# Substitutions in an antibody Fv against SAR1071

The binder, an antibody Fv, covered a mostly helical surface of the UPF0223 protein SAR1071 from Staphylococcus aureus. Lysines and glutamates were plentiful there, alongside tyrosines, a methionine and a short proline-containing loop.

Target sequence: MEYEYPIDLDWSNEEMILVINFFNHVEKYYESGVTAGDFMDAYKRFKEIVPAKAEEKQIFNTFEKSSGYNSYKAVQDVKTHSEEQRVTAKK

Starting design: VH: EVQLVQSGAEVKKPGESLKISCKGSGYSSTKPLFGWVRQMPGKGLEWMGIININTSRARYSPSFQGQVTISADKSITTAYLQWSSLKASDTAMYYCARIWFDENIHLKILWGQGTLVTVSS VL: DIVMTQTPLSSPVTLGQPASISCRSSQSLLDLFGNSSLSWLQQRPGQPPRLLIYEASNRDSGVPDRFSGSGAGTDFTLKISRVEAEDVGVYYCMQLYALPFTFGGGTKVEIK

The two are predicted to dock like this:
Amino acid sequence: MEYEYPIDLDWSNEEMILVINFFNHVEKYYESGVTAGDFMDAYKRFKEIVPAKAEEKQIFNTFEKSSGYNSYKAVQDVKTHSEEQRVTAKK
Amino acid sequence: EVQLVQSGAEVKKPGESLKISCKGSGYSSTKPLFGWVRQMPGKGLEWMGIININTSRARYSPSFQGQVTISADKSITTAYLQWSSLKASDTAMYYCARIWFDENIHLKILWGQGTLVTVSS
Amino acid sequence: DIVMTQTPLSSPVTLGQPASISCRSSQSLLDLFGNSSLSWLQQRPGQPPRLLIYEASNRDSGVPDRFSGSGAGTDFTLKISRVEAEDVGVYYCMQLYALPFTFGGGTKVEIK
């Protein structure tokens, strides 16, 4: 599925790519599954671009409005797994 | 074993320029977030701004926007704080901070030793 | 900017007695999972700040268990169960919820 990704016009192209890559992993988590290590690596790189929780909250809410996916729940579920495990959203 | 090493104390005159540094060492090459904090004599802590040294994007507190420049050289894991024209009111201790996320994605802080800047005629 | 209001300004305590420091933020520091981006720092005389507590209640490595943090959202407390001579210094709360990060005004703890 294609989703409108949240972007910040102040981000560089590299920063935009890293942010979008994280949301691609959130999509995989809900749609087909993701390796926990790959997901958490993408999240860590996202956090280095968006370190403050206030900005993160706004960006996650924007993505949820367009996609229906809860990025907070995805992060919380995946981080309880070992790096090698494949994790898919529970529904 | 991870340290932040700041450049040494400075004694300057008003109107002079200055660039102070903060170098990360140890396991620090993957932790790109550096902050700068001012502490005026006998006063509390003031957040000046943050930089991601991998992208060189800095974000400033409003009261410091346009007053200082925060920059970096990622090849040596170093952040800088710079004044083009010092004022006597810039006399303060300047701390750098290294900010990272631990294994549980909790935000942690490591502090440098400080750089005392004295600006007087 | 998020304003951090810290009380008291000064806390003279008798050696071995408890101390309690309050911090209030002008807006909630709470994320969707109930975690609050509030840290407590200690600054001993002539020293750089030191992280004591992160995420409101987690002690940093090497911090004695007489230090504890509590609270969520807008109201936070740092407690020292039995003040020791080495606890003399200034304590700051710091929010890491929104840029720019901001500090409370500090609380000076001293032995009376």

All structures and binding outcomes came from computational predictions of the complex, and none was measured. Residues are numbered sequentially along each chain. Binder residues are marked VH or VL, and unmarked residues belong to the target. Each step was compared with the parent sequence, the best design up to that point.

## 1. VL F33R

VL F33R, in CDR-L1, probably left the Fv binding just as tightly in the model. The phenylalanine had rested against Tyr72, Lys73 and Gln76, whereas the arginine met Ile17 in a different binding pose. The tie therefore did not show that arginine suited the original site, and the substitution was not kept.

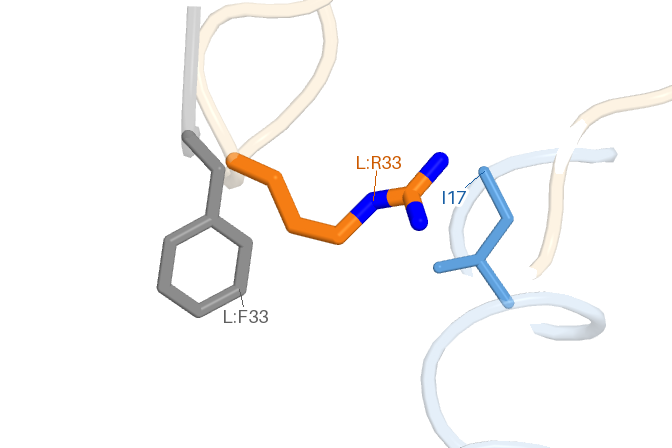
VL F33R near target Ile17, with the old binder laid onto the new pose, the old side chain gray, the new one orange and the target residue blue. Each close-up shows one of several predicted models, with close polar atoms joined by dashes; the text follows the consensus of the predictions, so the two can differ.

## 2. VL L32V

With VL L32V in place, predicted binding stayed level. Leucine and valine both lay against Tyr72 from this CDR-L1 position, so the shorter hydrophobic side chain appeared to serve equally well. The parent sequence was unchanged.

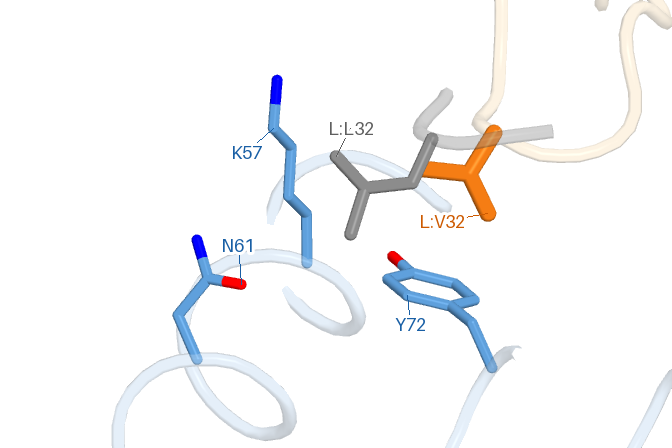
VL L32V with target Lys57, Asn61 and Tyr72.

## 3. VL L32G

The modelled interaction between the target and the VL L32G variant benefited greatly. Glycine gave up most of the leucine's contact with Tyr72, but neighbouring VL Phe33 gained packing against Val75, and VL Leu99 against Ala52. Glycine's small size or backbone freedom may have let CDR-L1 settle in a way that neither leucine nor valine allowed. The substitution was carried forward.

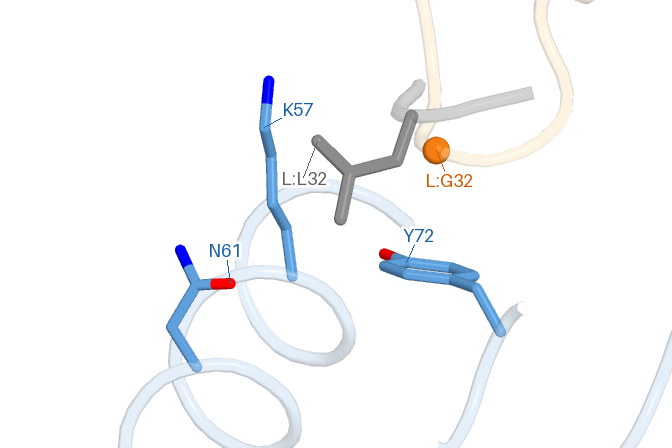
VL L32G with target Lys57, Asn61 and Tyr72.

## 4. VH T30S + VL S37G

In silico, VH T30S + VL S37G raised the expected affinity. In CDR-H1, the new serine only grazed Glu48, as threonine had. In CDR-L1, glycine lost the old serine's hydrogen bond and packing with Lys53, while elsewhere VH Arg57 gained contact with Asp10. These changes did not clearly explain the gain, and neither substitution could be credited alone. Both entered the parent sequence.

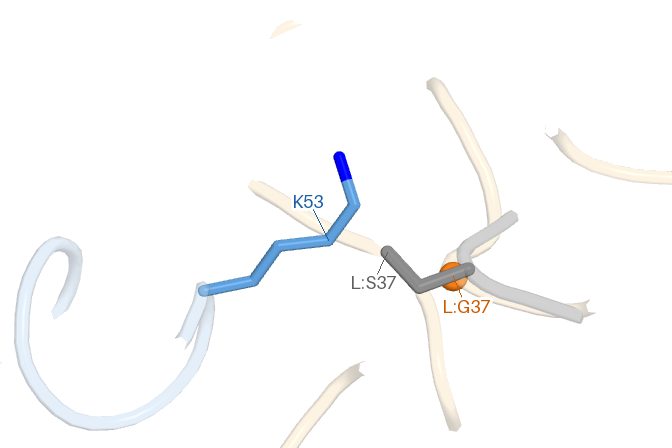
VL S37G with target Lys53.

## 5. VL F33L

Predicted binding was probably just as tight after VL F33L. Leucine preserved the packing against Tyr72, Val75 and Gln76, although it lost the ring's contact with Tyr43. A sizeable aliphatic side chain thus seemed adequate for this largely nonpolar patch. The parent sequence retained phenylalanine.

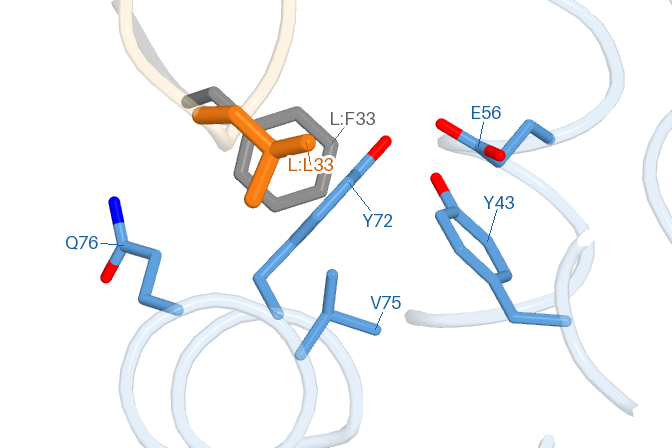
VL F33L with target Tyr43, Glu56, Tyr72, Val75 and Gln76.

## 6. VH N104S

With VH N104S in CDR-H3, computed binding held steady. Both residues hydrogen-bonded to Lys79 through their backbone, which plausibly explained why exchanging one small polar side chain for another mattered little. The substitution was not adopted.

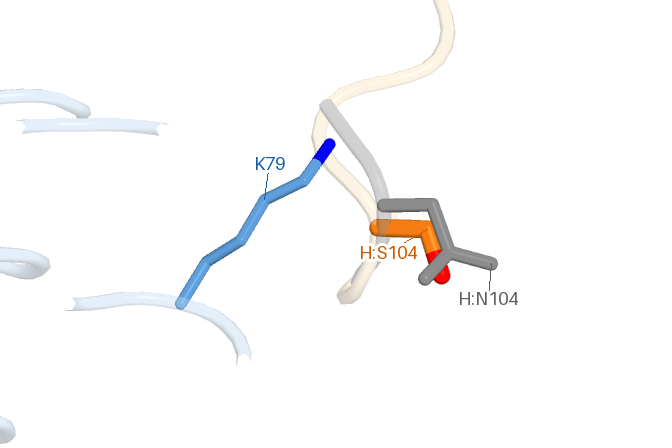
VH N104S with target Lys79.

## 7. VH R57G

The predicted interaction between the target and the VH R57G variant was essentially unaffected. The CDR-H2 arginine had lain against Asp10 and Glu15 and formed a salt bridge with the latter, whereas glycine scarcely reached Glu15. The bridge may have contributed little, since pairing charges also costs them hydration. Arginine remained in the parent sequence.

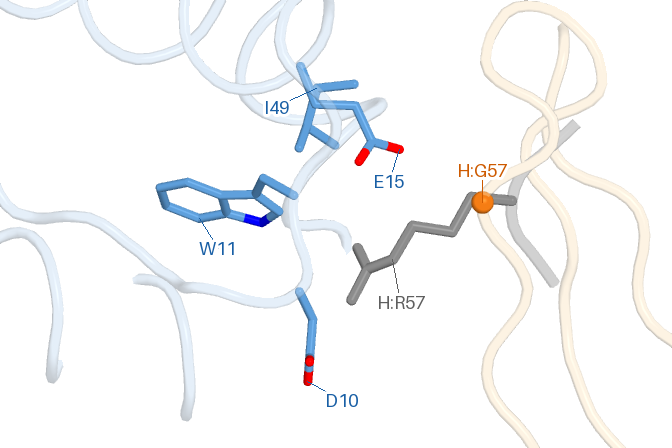
VH R57G with target Asp10, Trp11, Glu15 and Ile49.

## 8. VL Y97N

In silico, VL Y97N lowered the expected affinity. This CDR-L3 position kept its backbone hydrogen bonds to the backbone of Lys53 and Ala54, but asparagine did not reproduce tyrosine's packing against those residues. The broad ring apparently added something that the hydrogen bonds alone could not supply. The substitution was dropped.

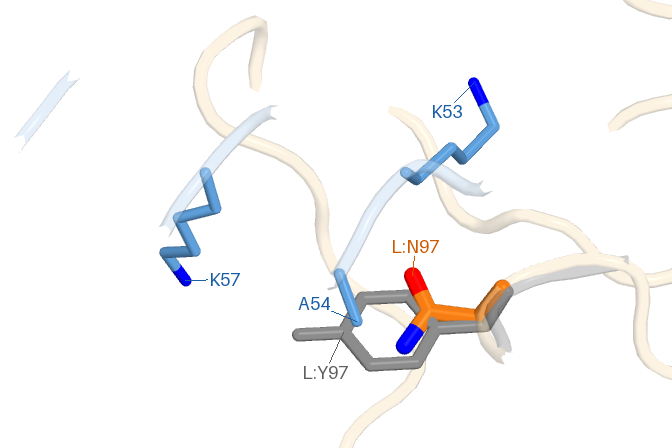
VL Y97N with target Lys53, Ala54 and Lys57.

## 9. VH L33H + VL D31Y

VH L33H + VL D31Y probably left the Fv binding far less tightly, according to the prediction. In the parent sequence, VH Leu33 of CDR-H1 sat against Pro51, and VL Asp31 of CDR-L1 made packing contact and a salt bridge with Lys53. The variant could not be placed reliably on the target, so its contacts were unknown. Loss of the charge pair, a more polar group beside the proline, or both could have been responsible. Neither substitution was kept.

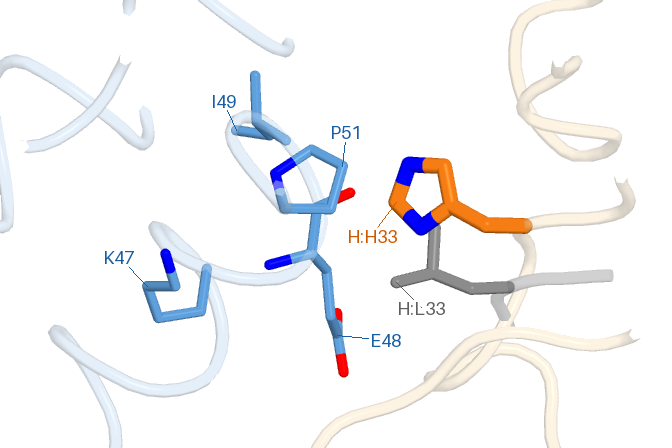
VH L33H with target Lys47, Glu48, Ile49 and Pro51.

## 10. VH I99G

With VH I99G in place, predicted binding rose. Neither residue made a consistent target contact from this CDR-H3 position, suggesting an indirect effect through loop shape or flexibility. VH Phe101 gained packing against Glu48, and VL Phe101 replaced VL Leu99 against Ala52. The gain came although VH Leu33 lost contact with Pro51, VH Arg57 lost contact with Asp10, and VL Asp31 now lay near the like-charged Glu56. This variant became the parent sequence.

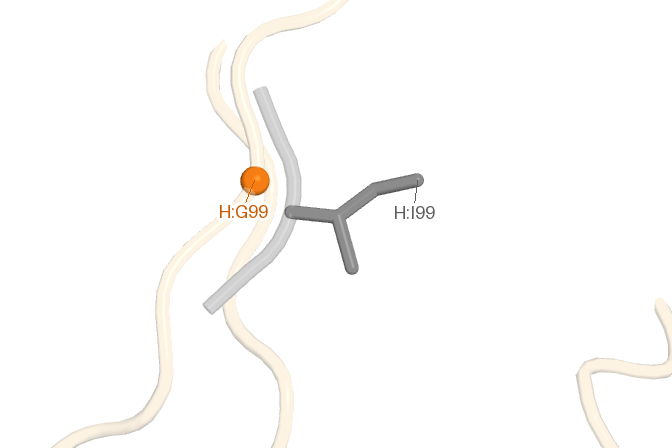
VH I99G, with no target residue close enough to be drawn.

## 11. VL Y97G

The computed interaction between the target and the VL Y97G variant suffered. As with asparagine, the backbone hydrogen bonds to Lys53 and Ala54 survived while the packing disappeared. This supported the inference that the side chain's contact surface mattered here, and tyrosine was retained.

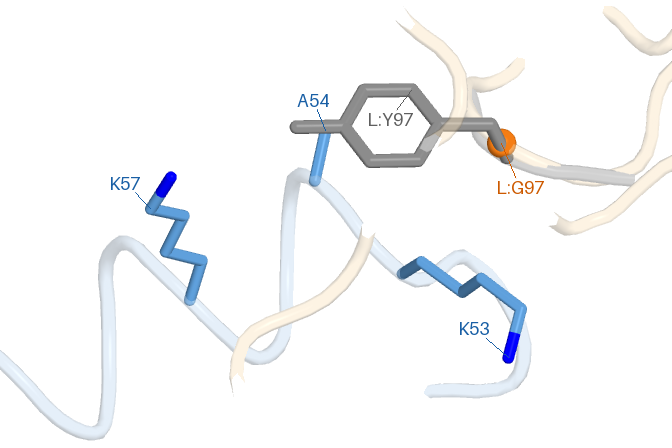
VL Y97G with target Lys53, Ala54 and Lys57.

## 12. VH S30F + VH T55N

In silico, VH S30F + VH T55N was expected to reduce affinity. Despite its bulk, phenylalanine only brushed Glu48, as serine had. In CDR-H2, asparagine maintained threonine's hydrogen bond and packing with Glu15. The contacts did not explain the decline, and the pair was set aside.

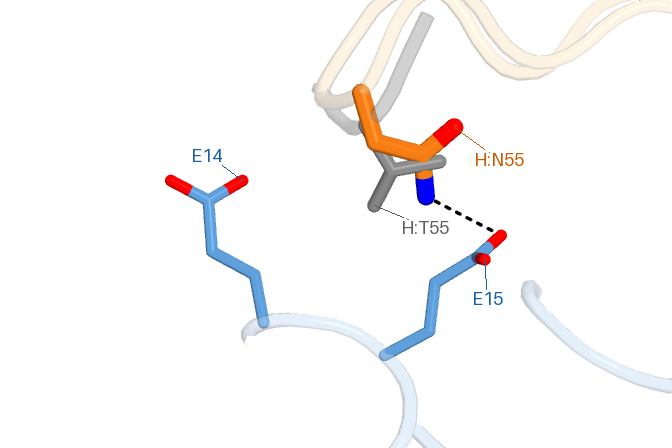
VH T55N with target Glu14 and Glu15.

## 13. VH P32K + VL Y97V

Modelled binding was probably much weaker after VH P32K + VL Y97V. The CDR-H1 proline had rested against Glu48, but lysine found no lasting partner despite its complementary charge. Valine kept both the backbone hydrogen bonds and the packing with Lys53 and Ala54. Elsewhere, VH Leu33 regained Pro51, and VL Asp31 was no longer close to Glu56. Losing the proline's contact and rigidity may have been costly, but neither substitution was tested alone. Both were discarded.

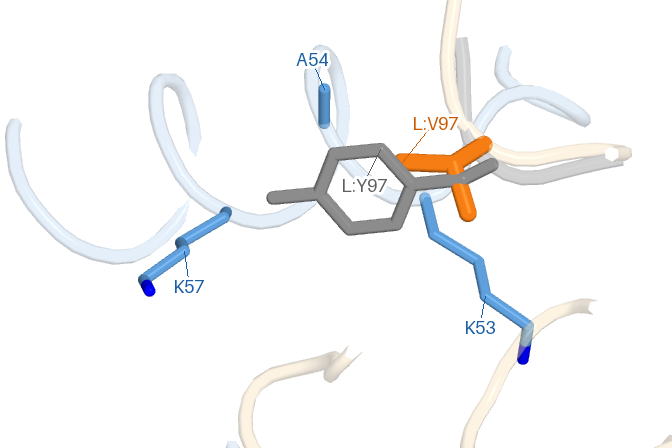
VL Y97V with target Lys53, Ala54 and Lys57.

## 14. VH F101Y

With VH F101Y in CDR-H3, predicted binding stayed about level. Tyrosine lay against Lys44, Lys47 and Glu48 as phenylalanine had, but lost Pro51. Either ring seemed able to cover the aliphatic stems of these charged residues, and the hydroxyl brought no evident advantage. The parent sequence kept phenylalanine.

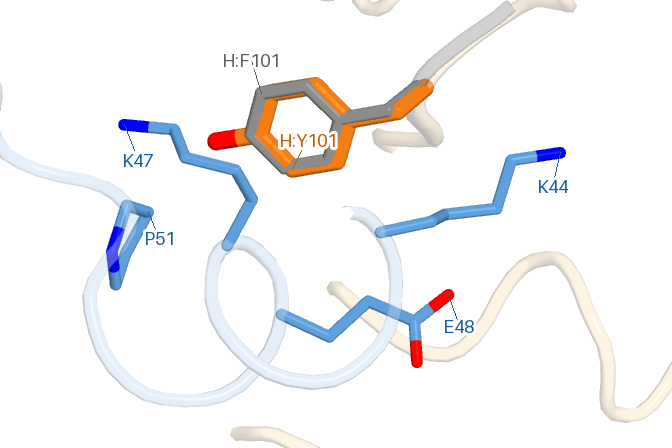
VH F101Y with target Lys44, Lys47, Glu48 and Pro51.

## 15. VH I53P + VH H106F

The modelled interaction between the target and the VH I53P + VH H106F variant was largely unaffected. Proline in CDR-H2 made no stable target contact, like the isoleucine before it. In CDR-H3, phenylalanine just reached Lys79, where histidine had lacked a regular partner. Elsewhere, VH Leu33 regained Pro51, VH Lys31 approached the like-charged Arg45, VH Pro32 lost Glu48 and VL Phe101 lost Ala52. These shifts may have been minor or offsetting, and the pair was not carried forward.

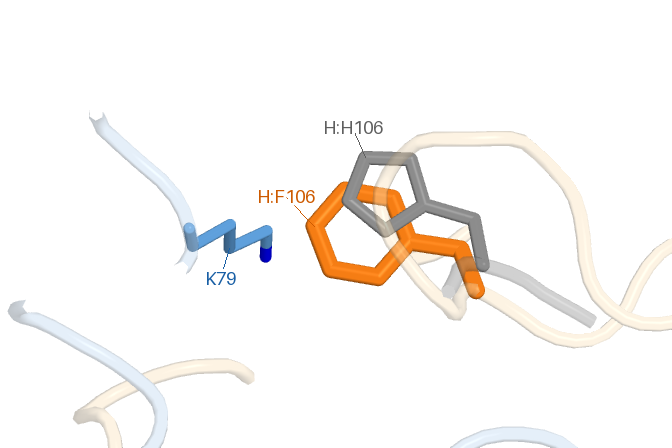
VH H106F with target Lys79.

## Final design and target preferences

The best design was the step 10 variant, carrying VH T30S + VH I99G + VL L32G + VL S37G. Its predicted binding ranked far above that of the starting design, and its interface was modelled with confidence.

Final design: VH: EVQLVQSGAEVKKPGESLKISCKGSGYSSSKPLFGWVRQMPGKGLEWMGIININTSRARYSPSFQGQVTISADKSITTAYLQWSSLKASDTAMYYCARGWFDENIHLKILWGQGTLVTVSS VL: DIVMTQTPLSSPVTLGQPASISCRSSQSLLDGFGNSGLSWLQQRPGQPPRLLIYEASNRDSGVPDRFSGSGAGTDFTLKISRVEAEDVGVYYCMQLYALPFTFGGGTKVEIK

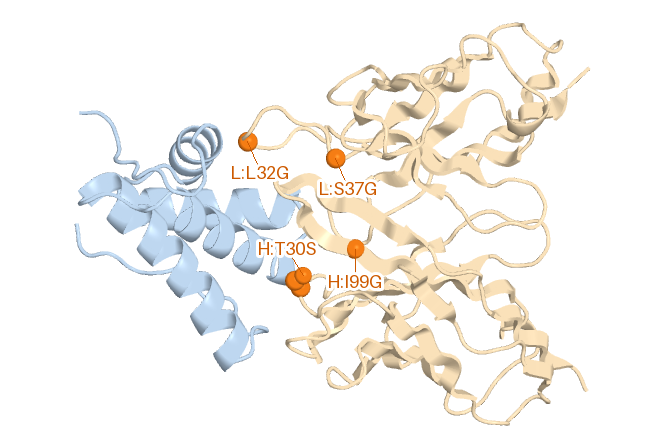
The final complex, with the target pale blue, the binder pale orange and the side chains that differ from the start shown as orange spheres.

The predictions favored large, mainly nonpolar side chains against the target's helices: phenylalanine or tyrosine at VH 101 over Lys44, Lys47 and Glu48, and phenylalanine or leucine at VL 33 over Tyr72, Val75 and Gln76. VH Ile105, never varied, added packing around Met40 and Tyr43. At Lys53, the favored design combined salt bridges from the acidic VL Asp31 and VL Glu55 with the backbone hydrogen bonds and packing of VL Tyr97. Glycine was preferred at VL 32 and VH 99, perhaps because it let neighbouring residues fit, while VH 57 and VH 104 tolerated the smaller residues tried.

The predictions disfavored residues at VL 97 that gave up packing against Lys53 and Ala54. On evidence from paired substitutions only, they also argued against replacing VH Pro32, VH Leu33 or VL Asp31 with chemically dissimilar residues, and against combining phenylalanine at VH 30 with asparagine at VH 55.